The target was antibiotic biosynthesis monooxygenase.

Target sequence: MISIGLYYDVIPGKEKEFEEVFNAVRSSLEGSKGFVSAILYRRVDKPNSYLIYSEWESLEDFKEFTRSRPFRDVTSNGRKILERTPYNKVYQLLNASDEG

Starting binder sequence: SEETLSELMKSDSPDWRVPIAFLAVAAYLRRNPGISEEELDKVGAKLVKKAIGKDREALEKVKEYYKKNAKEERLTDKFLKLLEKEMN

In silico complex, binder last:
Amino acid sequence: MISIGLYYDVIPGKEKEFEEVFNAVRSSLEGSKGFVSAILYRRVDKPNSYLIYSEWESLEDFKEFTRSRPFRDVTSNGRKILERTPYNKVYQLLNASDEG
Amino acid sequence: SEETLSELMKSDSPDWRVPIAFLAVAAYLRRNPGISEEELDKVGAKLVKKAIGKDREALEKVKEYYKKNAKEERLTDKFLKLLEKEMN
């Protein structure tokens, strides 16, 4: 399992728009191959700055999603409501527990 | 939701409905990799109709998106015919 932190700085006044787009994108991914979850966080000390914490079965599953044409088009639209280019960081779970 | 995205379209915001509708089509294809071309066209028309309702300006944006990206999306011209039928 791979964890991805996606970091966005939203233009002040566009926060509601960003949050609704997140909900729609997450809904479109539910049940998709390799997608596990996505949770939206907002920085307490900079409320236009967001983290999308997502989990994927593999890094390749995440890369396949980010290469898809519709996702690239959502990202292209997103640049119109963001202060800067978003970035990501990829994390590996250490000492992953087997909860089963 | 469709209602929430329609409210965003009343402002100076980008049109989110079209790319998100096609993201849903792509996600459906990933869930159903063996889906036939005919079935994908049918499902795609329903997903896009759900996103744009009867908004004819949005339909023109869908047509533009399709013409630009059709070869990459596995959808055919039947998709557009089915979408227009769904909107009537």

All structures and binding changes described here were computed predictions, not measurements.

The first trial made the substitution L8A in the starting design, which served as the initial reference. L8, in the binder's first helix, lay against target E17. Predicted binding was about the same. The alanine made no steady contact with the target, which suggested that the leucine's contact had been worth little. The reference kept L8.

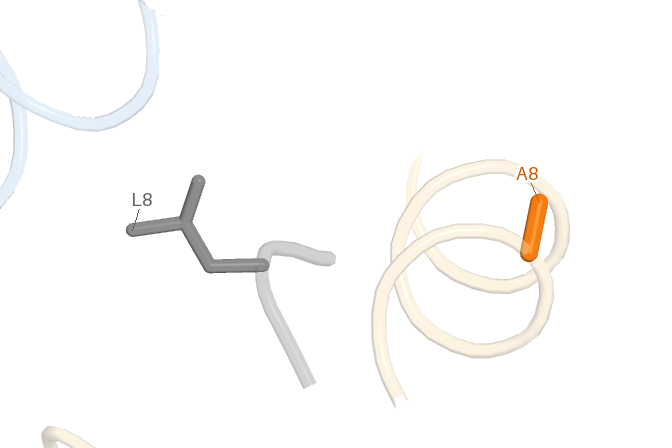
L8A, with the old binder laid onto the new pose and no target residue near enough to draw; close-ups show the old side chain in gray, the new one in orange and target residues in blue. Dashes in these pictures mark polar contacts in a single prediction; the text goes by what most predictions agree on, which may be fewer bonds.

In trial 2, L23K replaced a leucine of the binder's second helix that nestled among target V25, F65, P70 and F71. The variant ranked worse and was set aside. It could not be placed on the target with confidence, so its contacts were unknown, but burying a charged lysine among these nonpolar side chains would probably be costly.

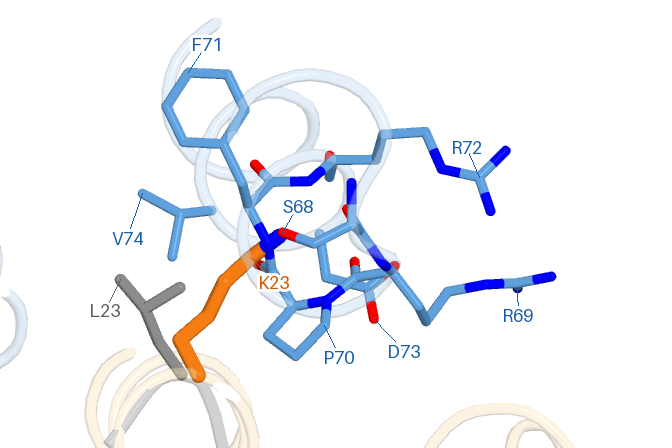
L23K, with the variant laid onto the earlier design's pose, beside target S68 through V74.

Trial 3 tested N69R in the binder's fourth helix, where the asparagine hydrogen-bonded to target R69. Computed binding held level, and N69 stayed. The new arginine formed a salt bridge with target D73 but also lay against the like-charged target R69, so attraction and repulsion may have cancelled.

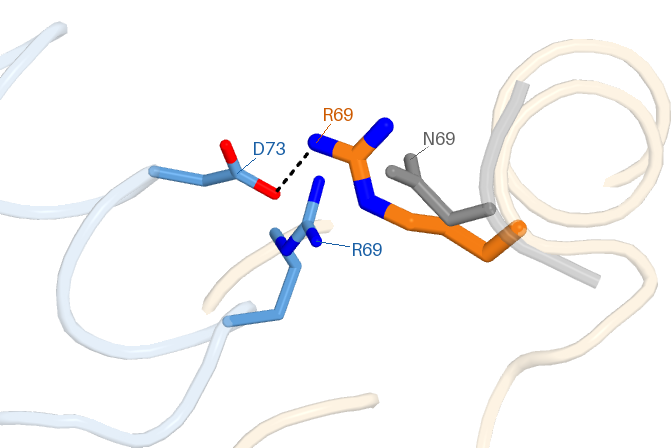
N69R with target R69 and D73.

Trial 4 introduced A26H in the second helix, at an alanine that touched target P70. The result was a predicted gain. The histidine rested against target S68, and binder R30, one helical turn away, picked up a contact with target E64. The larger side chain probably reached surface that a methyl group could not, and may have helped seat its neighbor. The A26H variant became the reference.

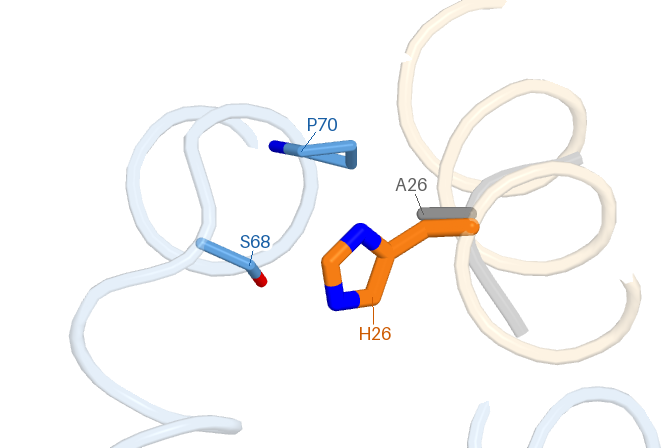
A26H with target S68 and P70.

In trial 5, P19L replaced a second-helix proline that sat against target D73 and V74. The variant was predicted to bind more weakly, and P19 was retained. No reliable arrangement of the complex emerged, leaving no contacts to explain the loss. One possibility was that the compact proline ring fitted a space too tight for leucine.

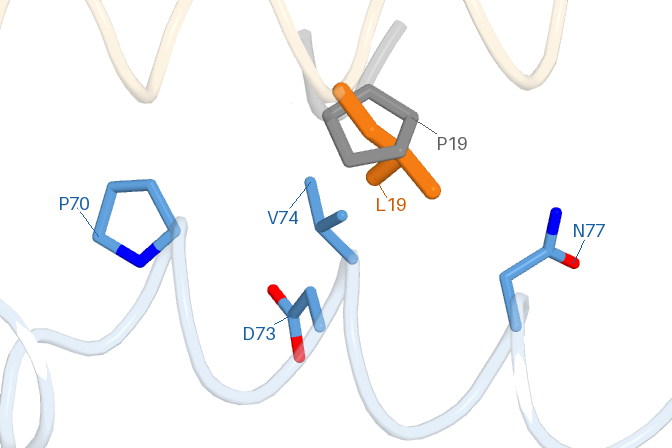
P19L with target P70, D73, V74 and N77.

Trial 6 applied L8A to the reference carrying H26, in which binder L8 still touched target E17. The ranking was essentially unchanged. This time the alanine met target A24, apparently trading one minor contact for another, and the substitution was not carried forward.

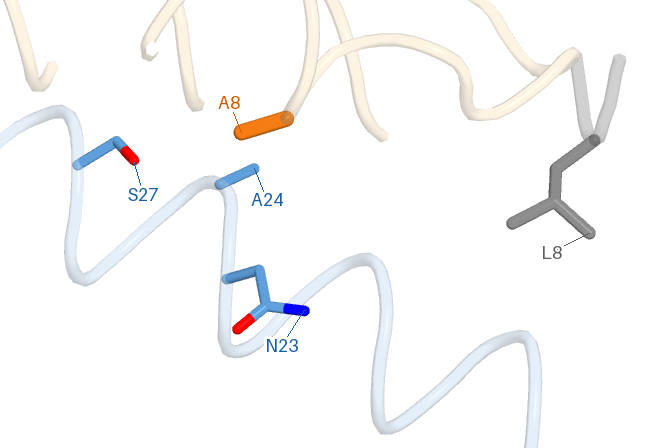
L8A, with the old binder laid onto the new pose, near target N23, A24 and S27.

Trial 7 made D12L in the loop between the binder's first two helices, where the aspartate had no steady contact with the target. Computed binding went up sharply. The leucine settled against target V21, a residue that binder W16 also touched. Along the first helix, binder L5 gained contacts with target A24 and S28, and binder L8 with target N23, while binder P14 lost its contact with target N77. Exchanging a charged side chain for a nonpolar one probably extended the hydrophobic patch around W16 and helped the first helix lie along the target. This variant, D12L+A26H, became the reference.

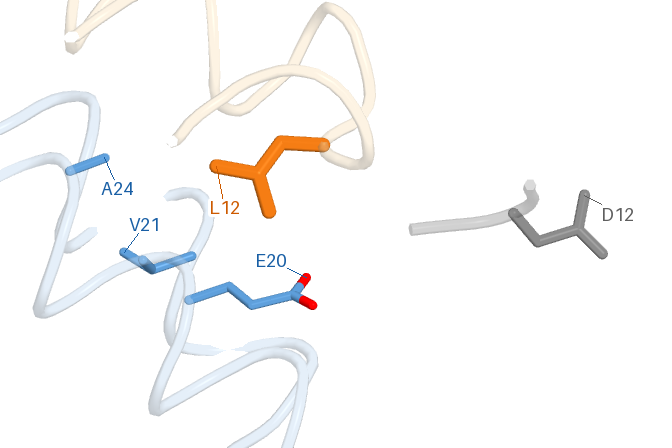
D12L, with the old binder laid onto the new pose, near target E20, V21 and A24.

In trial 8, L23F changed the second-helix leucine that now lay against target F65, P70 and F71. A large predicted loss followed, and the reference stood. The phenylalanine kept those partners and also reached target V25 and L29. Elsewhere, binder W16 gained packing against target E17, but binder A24 lost touch with target S28, and binder H26 lost a hydrogen bond that it made to target E64 in the reference. The ring may have been too bulky, disturbing the fit of the helix around it. Together with L23K, this suggested that the site selected for size as well as nonpolar character.

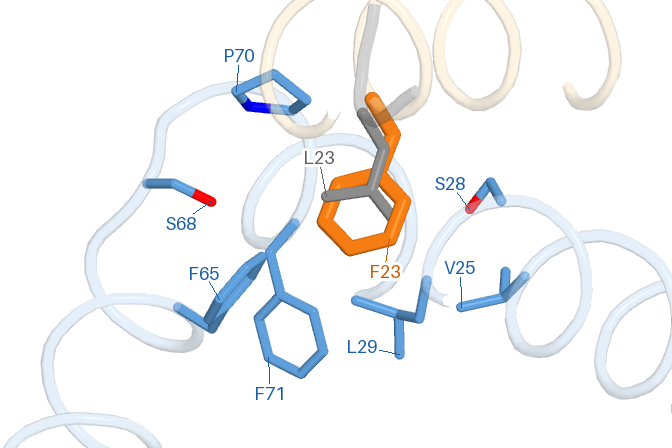
L23F among target V25, L29, F65, P70 and F71.

Trial 9 tested L8A with L12 in place, a setting in which binder L8 contacted target N23 and A24. There was no appreciable predicted change, and L8 remained. The alanine still touched target A24, although binder L5 and M9 no longer did, and the hydrogen bond from binder N69 to target R69 disappeared. With the same result in each background, the leucine at position 8 appeared dispensable.

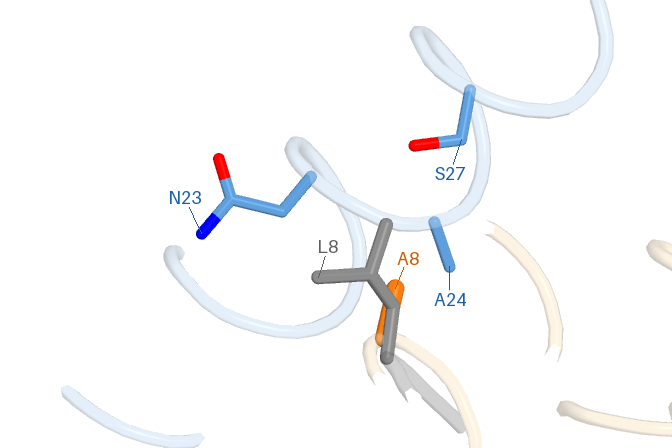
L8A with target N23, A24 and S27.

Trial 10 made I20M in the second helix, where the isoleucine rested on target A24 and V25. The variant ranked far worse and was dropped. Methionine kept these contacts and added target V74, as did binder L23, while binder R30 and R31 gained hydrogen bonds to the target backbone at K33 and S28, respectively. However, binder L5 parted from target A24 and S28, and binder M9 from target A24. The longer, more flexible side chain probably shifted the binder at the expense of its first helix, a cost that the new contacts did not seem to repay.

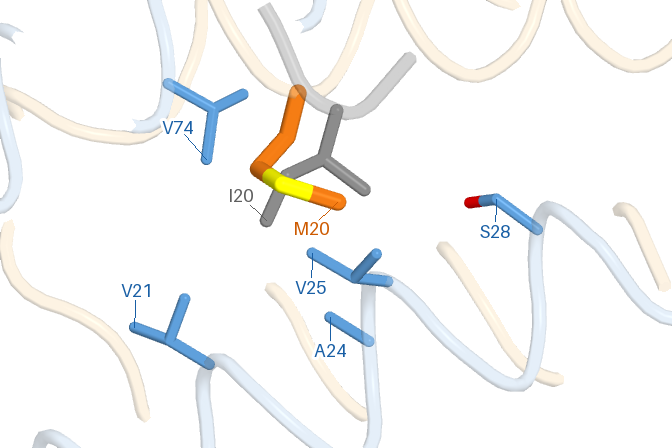
I20M among target V21, A24, V25, S28 and V74.

In trial 11, E73M replaced a fourth-helix glutamate that leaned on target P70. Computed binding stayed about where it was, so E73 was kept. Methionine touched the same proline, and binder N69 lost its hydrogen bond to target R69. The contact with the proline seemed to need only a side chain of similar reach, with or without a charge.

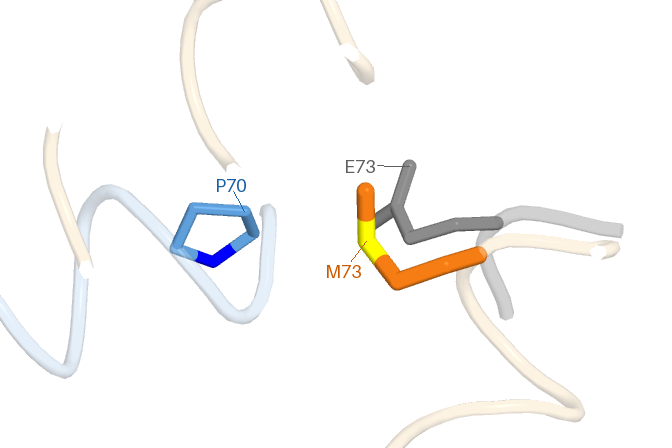
E73M with target P70.

Trial 12 introduced L12F at the loop leucine that contacted target V21. The variant was predicted to bind far more weakly, and L12 was retained. The phenylalanine spread over target E20, V21 and A24, but binder L5 and A24 both lost target S28, and binder M9 lost target A24. As at position 23, an aromatic ring touched more of the target while contacts elsewhere fell away. Leucine probably offered the nonpolar surface that aspartate lacked without the bulk that made phenylalanine disruptive.

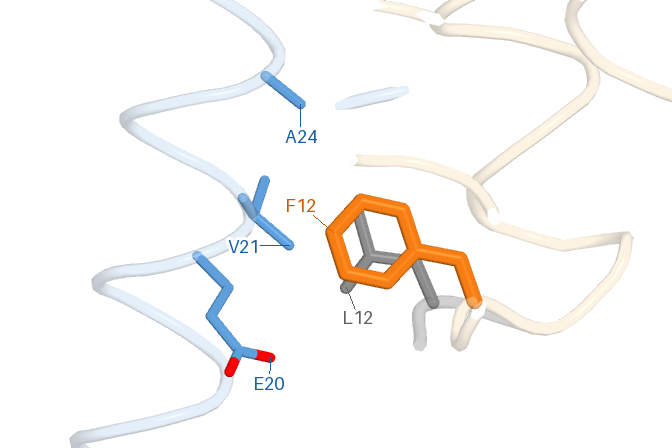
L12F with target E20, V21 and A24.

Trial 13 tested E72H in the fourth helix, where the glutamate formed a salt bridge with target R69. The variant ranked alongside the reference and did not replace it. The histidine had no steady partner on the target. The salt bridge therefore seemed to contribute little, as is common for charge pairs that remain exposed to water.

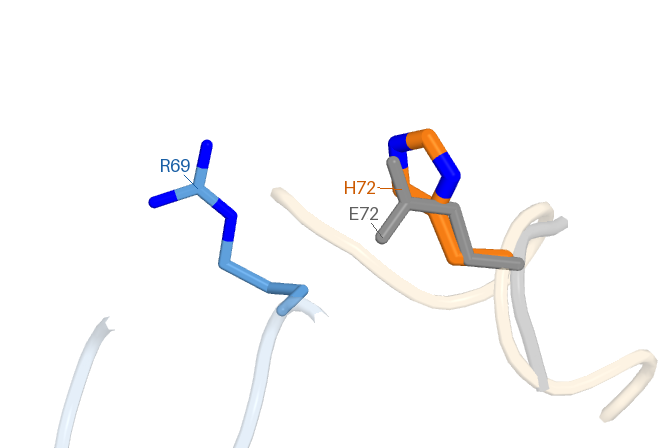
E72H with target R69.

In trial 14, A24Y replaced the binder's second-helix alanine that faced target S28. The substitution was predicted to weaken binding and was not kept. The tyrosine lay against target S27 and S28, and hydrogen-bonded to target S27 and the backbone of target A24. Meanwhile, binder L5 lost target A24 and S28, and binder M9 lost target A24. The large ring probably competed with the binder's own first helix for the same stretch of target surface.

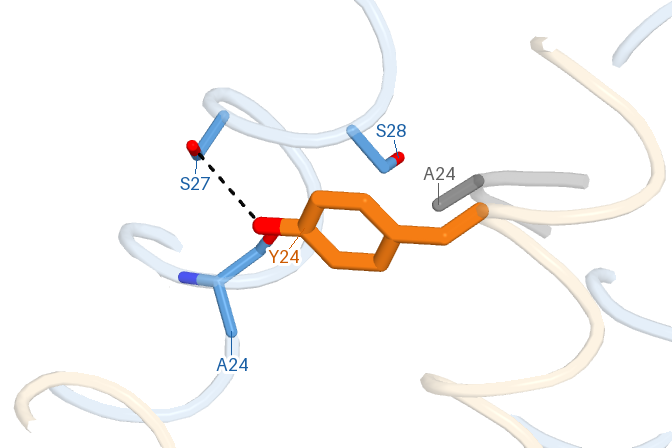
Binder A24Y with target A24, S27 and S28.

Trial 15 made W16L near the start of the second helix. The tryptophan hydrogen-bonded to target E17 and lay among target V21, V74, N77, G78 and I81. Computed binding went down, and W16 stayed. Of those partners, leucine reached only N77. Binder S11 gained a backbone hydrogen bond to target E20 and binder L12 met target E17, but binder L5 and A24 lost target S28. Nonpolar character alone appeared insufficient, since leucine could neither span the site as the indole ring did nor donate its hydrogen bond.

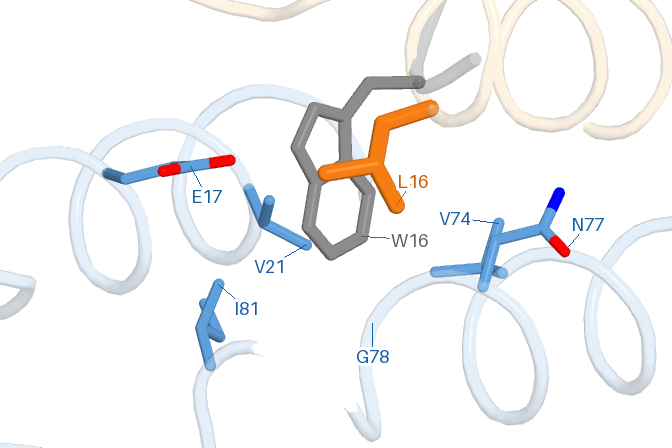
W16L among target E17, V21, V74, N77, G78 and I81.

Trial 16 introduced A27T at a second-helix alanine that only grazed target S28, L29 and S32. The predicted effect was neutral, and the reference kept A27. Threonine hydrogen-bonded to the backbone of target S28 and contacted target L29 and S32, while binder L23 also reached target S28. The added contacts did not explain the unchanged ranking, though the new hydrogen bond may merely have replaced one to water.

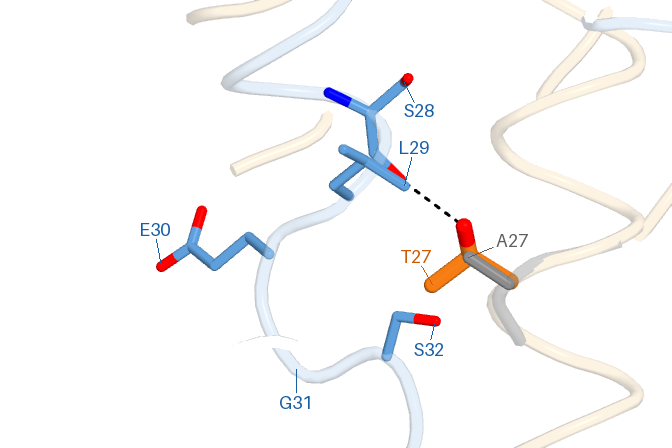
A27T beside target S28 through S32.

In trial 17, W16T replaced the tryptophan that bonded to target E17 and filled the space bounded by target V21, V74, N77, G78 and I81. The predicted loss was large, and the variant was discarded. Threonine only brushed target V21 and N77, binder L5 lost target S28, and binder N69 lost its hydrogen bond to target R69. The order of tryptophan, then leucine, then threonine suggested that predicted binding fell as this site was filled with less nonpolar surface.

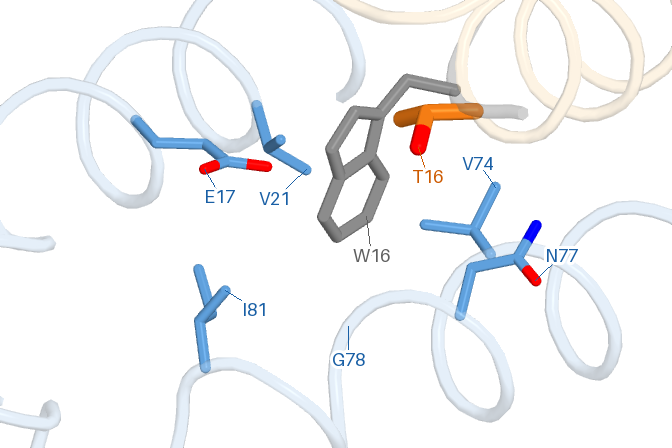
W16T among target E17, V21, V74, N77, G78 and I81.

Trial 18 tested N69Y at the fourth-helix asparagine that both touched and hydrogen-bonded to target R69. Computed binding showed little change, and the reference stood. Tyrosine stayed against the arginine without the hydrogen bond. In agreement with N69R, this implied that the bond mattered little and that the position had room for larger side chains.

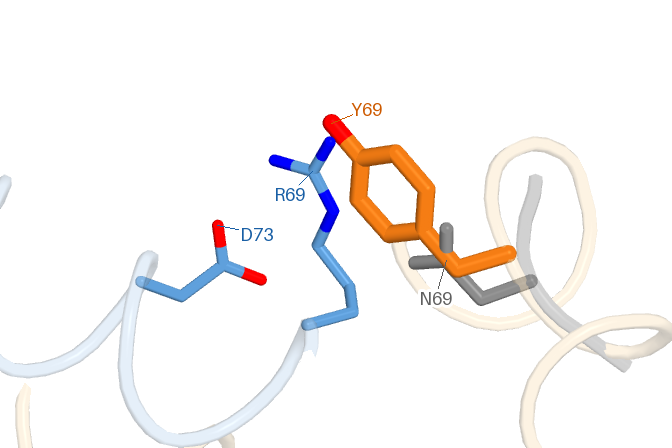
N69Y with target R69 and D73.

The best design overall was D12L+A26H, the reference since trial 7. It ranked far better than the starting design, and its interface was predicted with confidence.

Final binder sequence: SEETLSELMKSLSPDWRVPIAFLAVHAYLRRNPGISEEELDKVGAKLVKKAIGKDREALEKVKEYYKKNAKEERLTDKFLKLLEKEMN

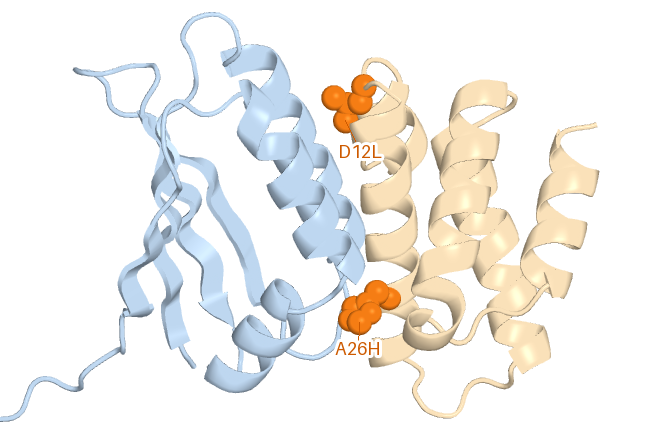
The whole final complex, with the target in pale blue, the binder in pale orange and the substituted side chains L12 and H26 as orange spheres.

Against this target, the predictions favored a closely fitted, largely nonpolar interface carried by the binder's second helix and the loop before it. Position 16 called for tryptophan, which bridged target V21, V74 and I81 and hydrogen-bonded to target E17. Medium-sized aliphatic side chains did best nearby: binder L12 on target V21, binder I20 on target A24 and V25, and binder L23 against target F65, P70 and F71. Compact residues were preferred at binder P19 and A24, whereas position 26 benefited from a histidine within reach of target S68 and E64. Binder positions 8, 27, 69, 72 and 73 tolerated the substitutions tried but offered no predicted gain.

The predictions disfavored charge at binder positions 12 and 23, a smaller side chain at 16, methionine at 20, and extra bulk at 19 and 24 or beyond leucine at 12 and 23. Larger side chains often touched more of the target and still ranked worse, so the favored residue was one that filled its own site while leaving its neighbors, including binder L5 and M9 in the first helix, seated on the target.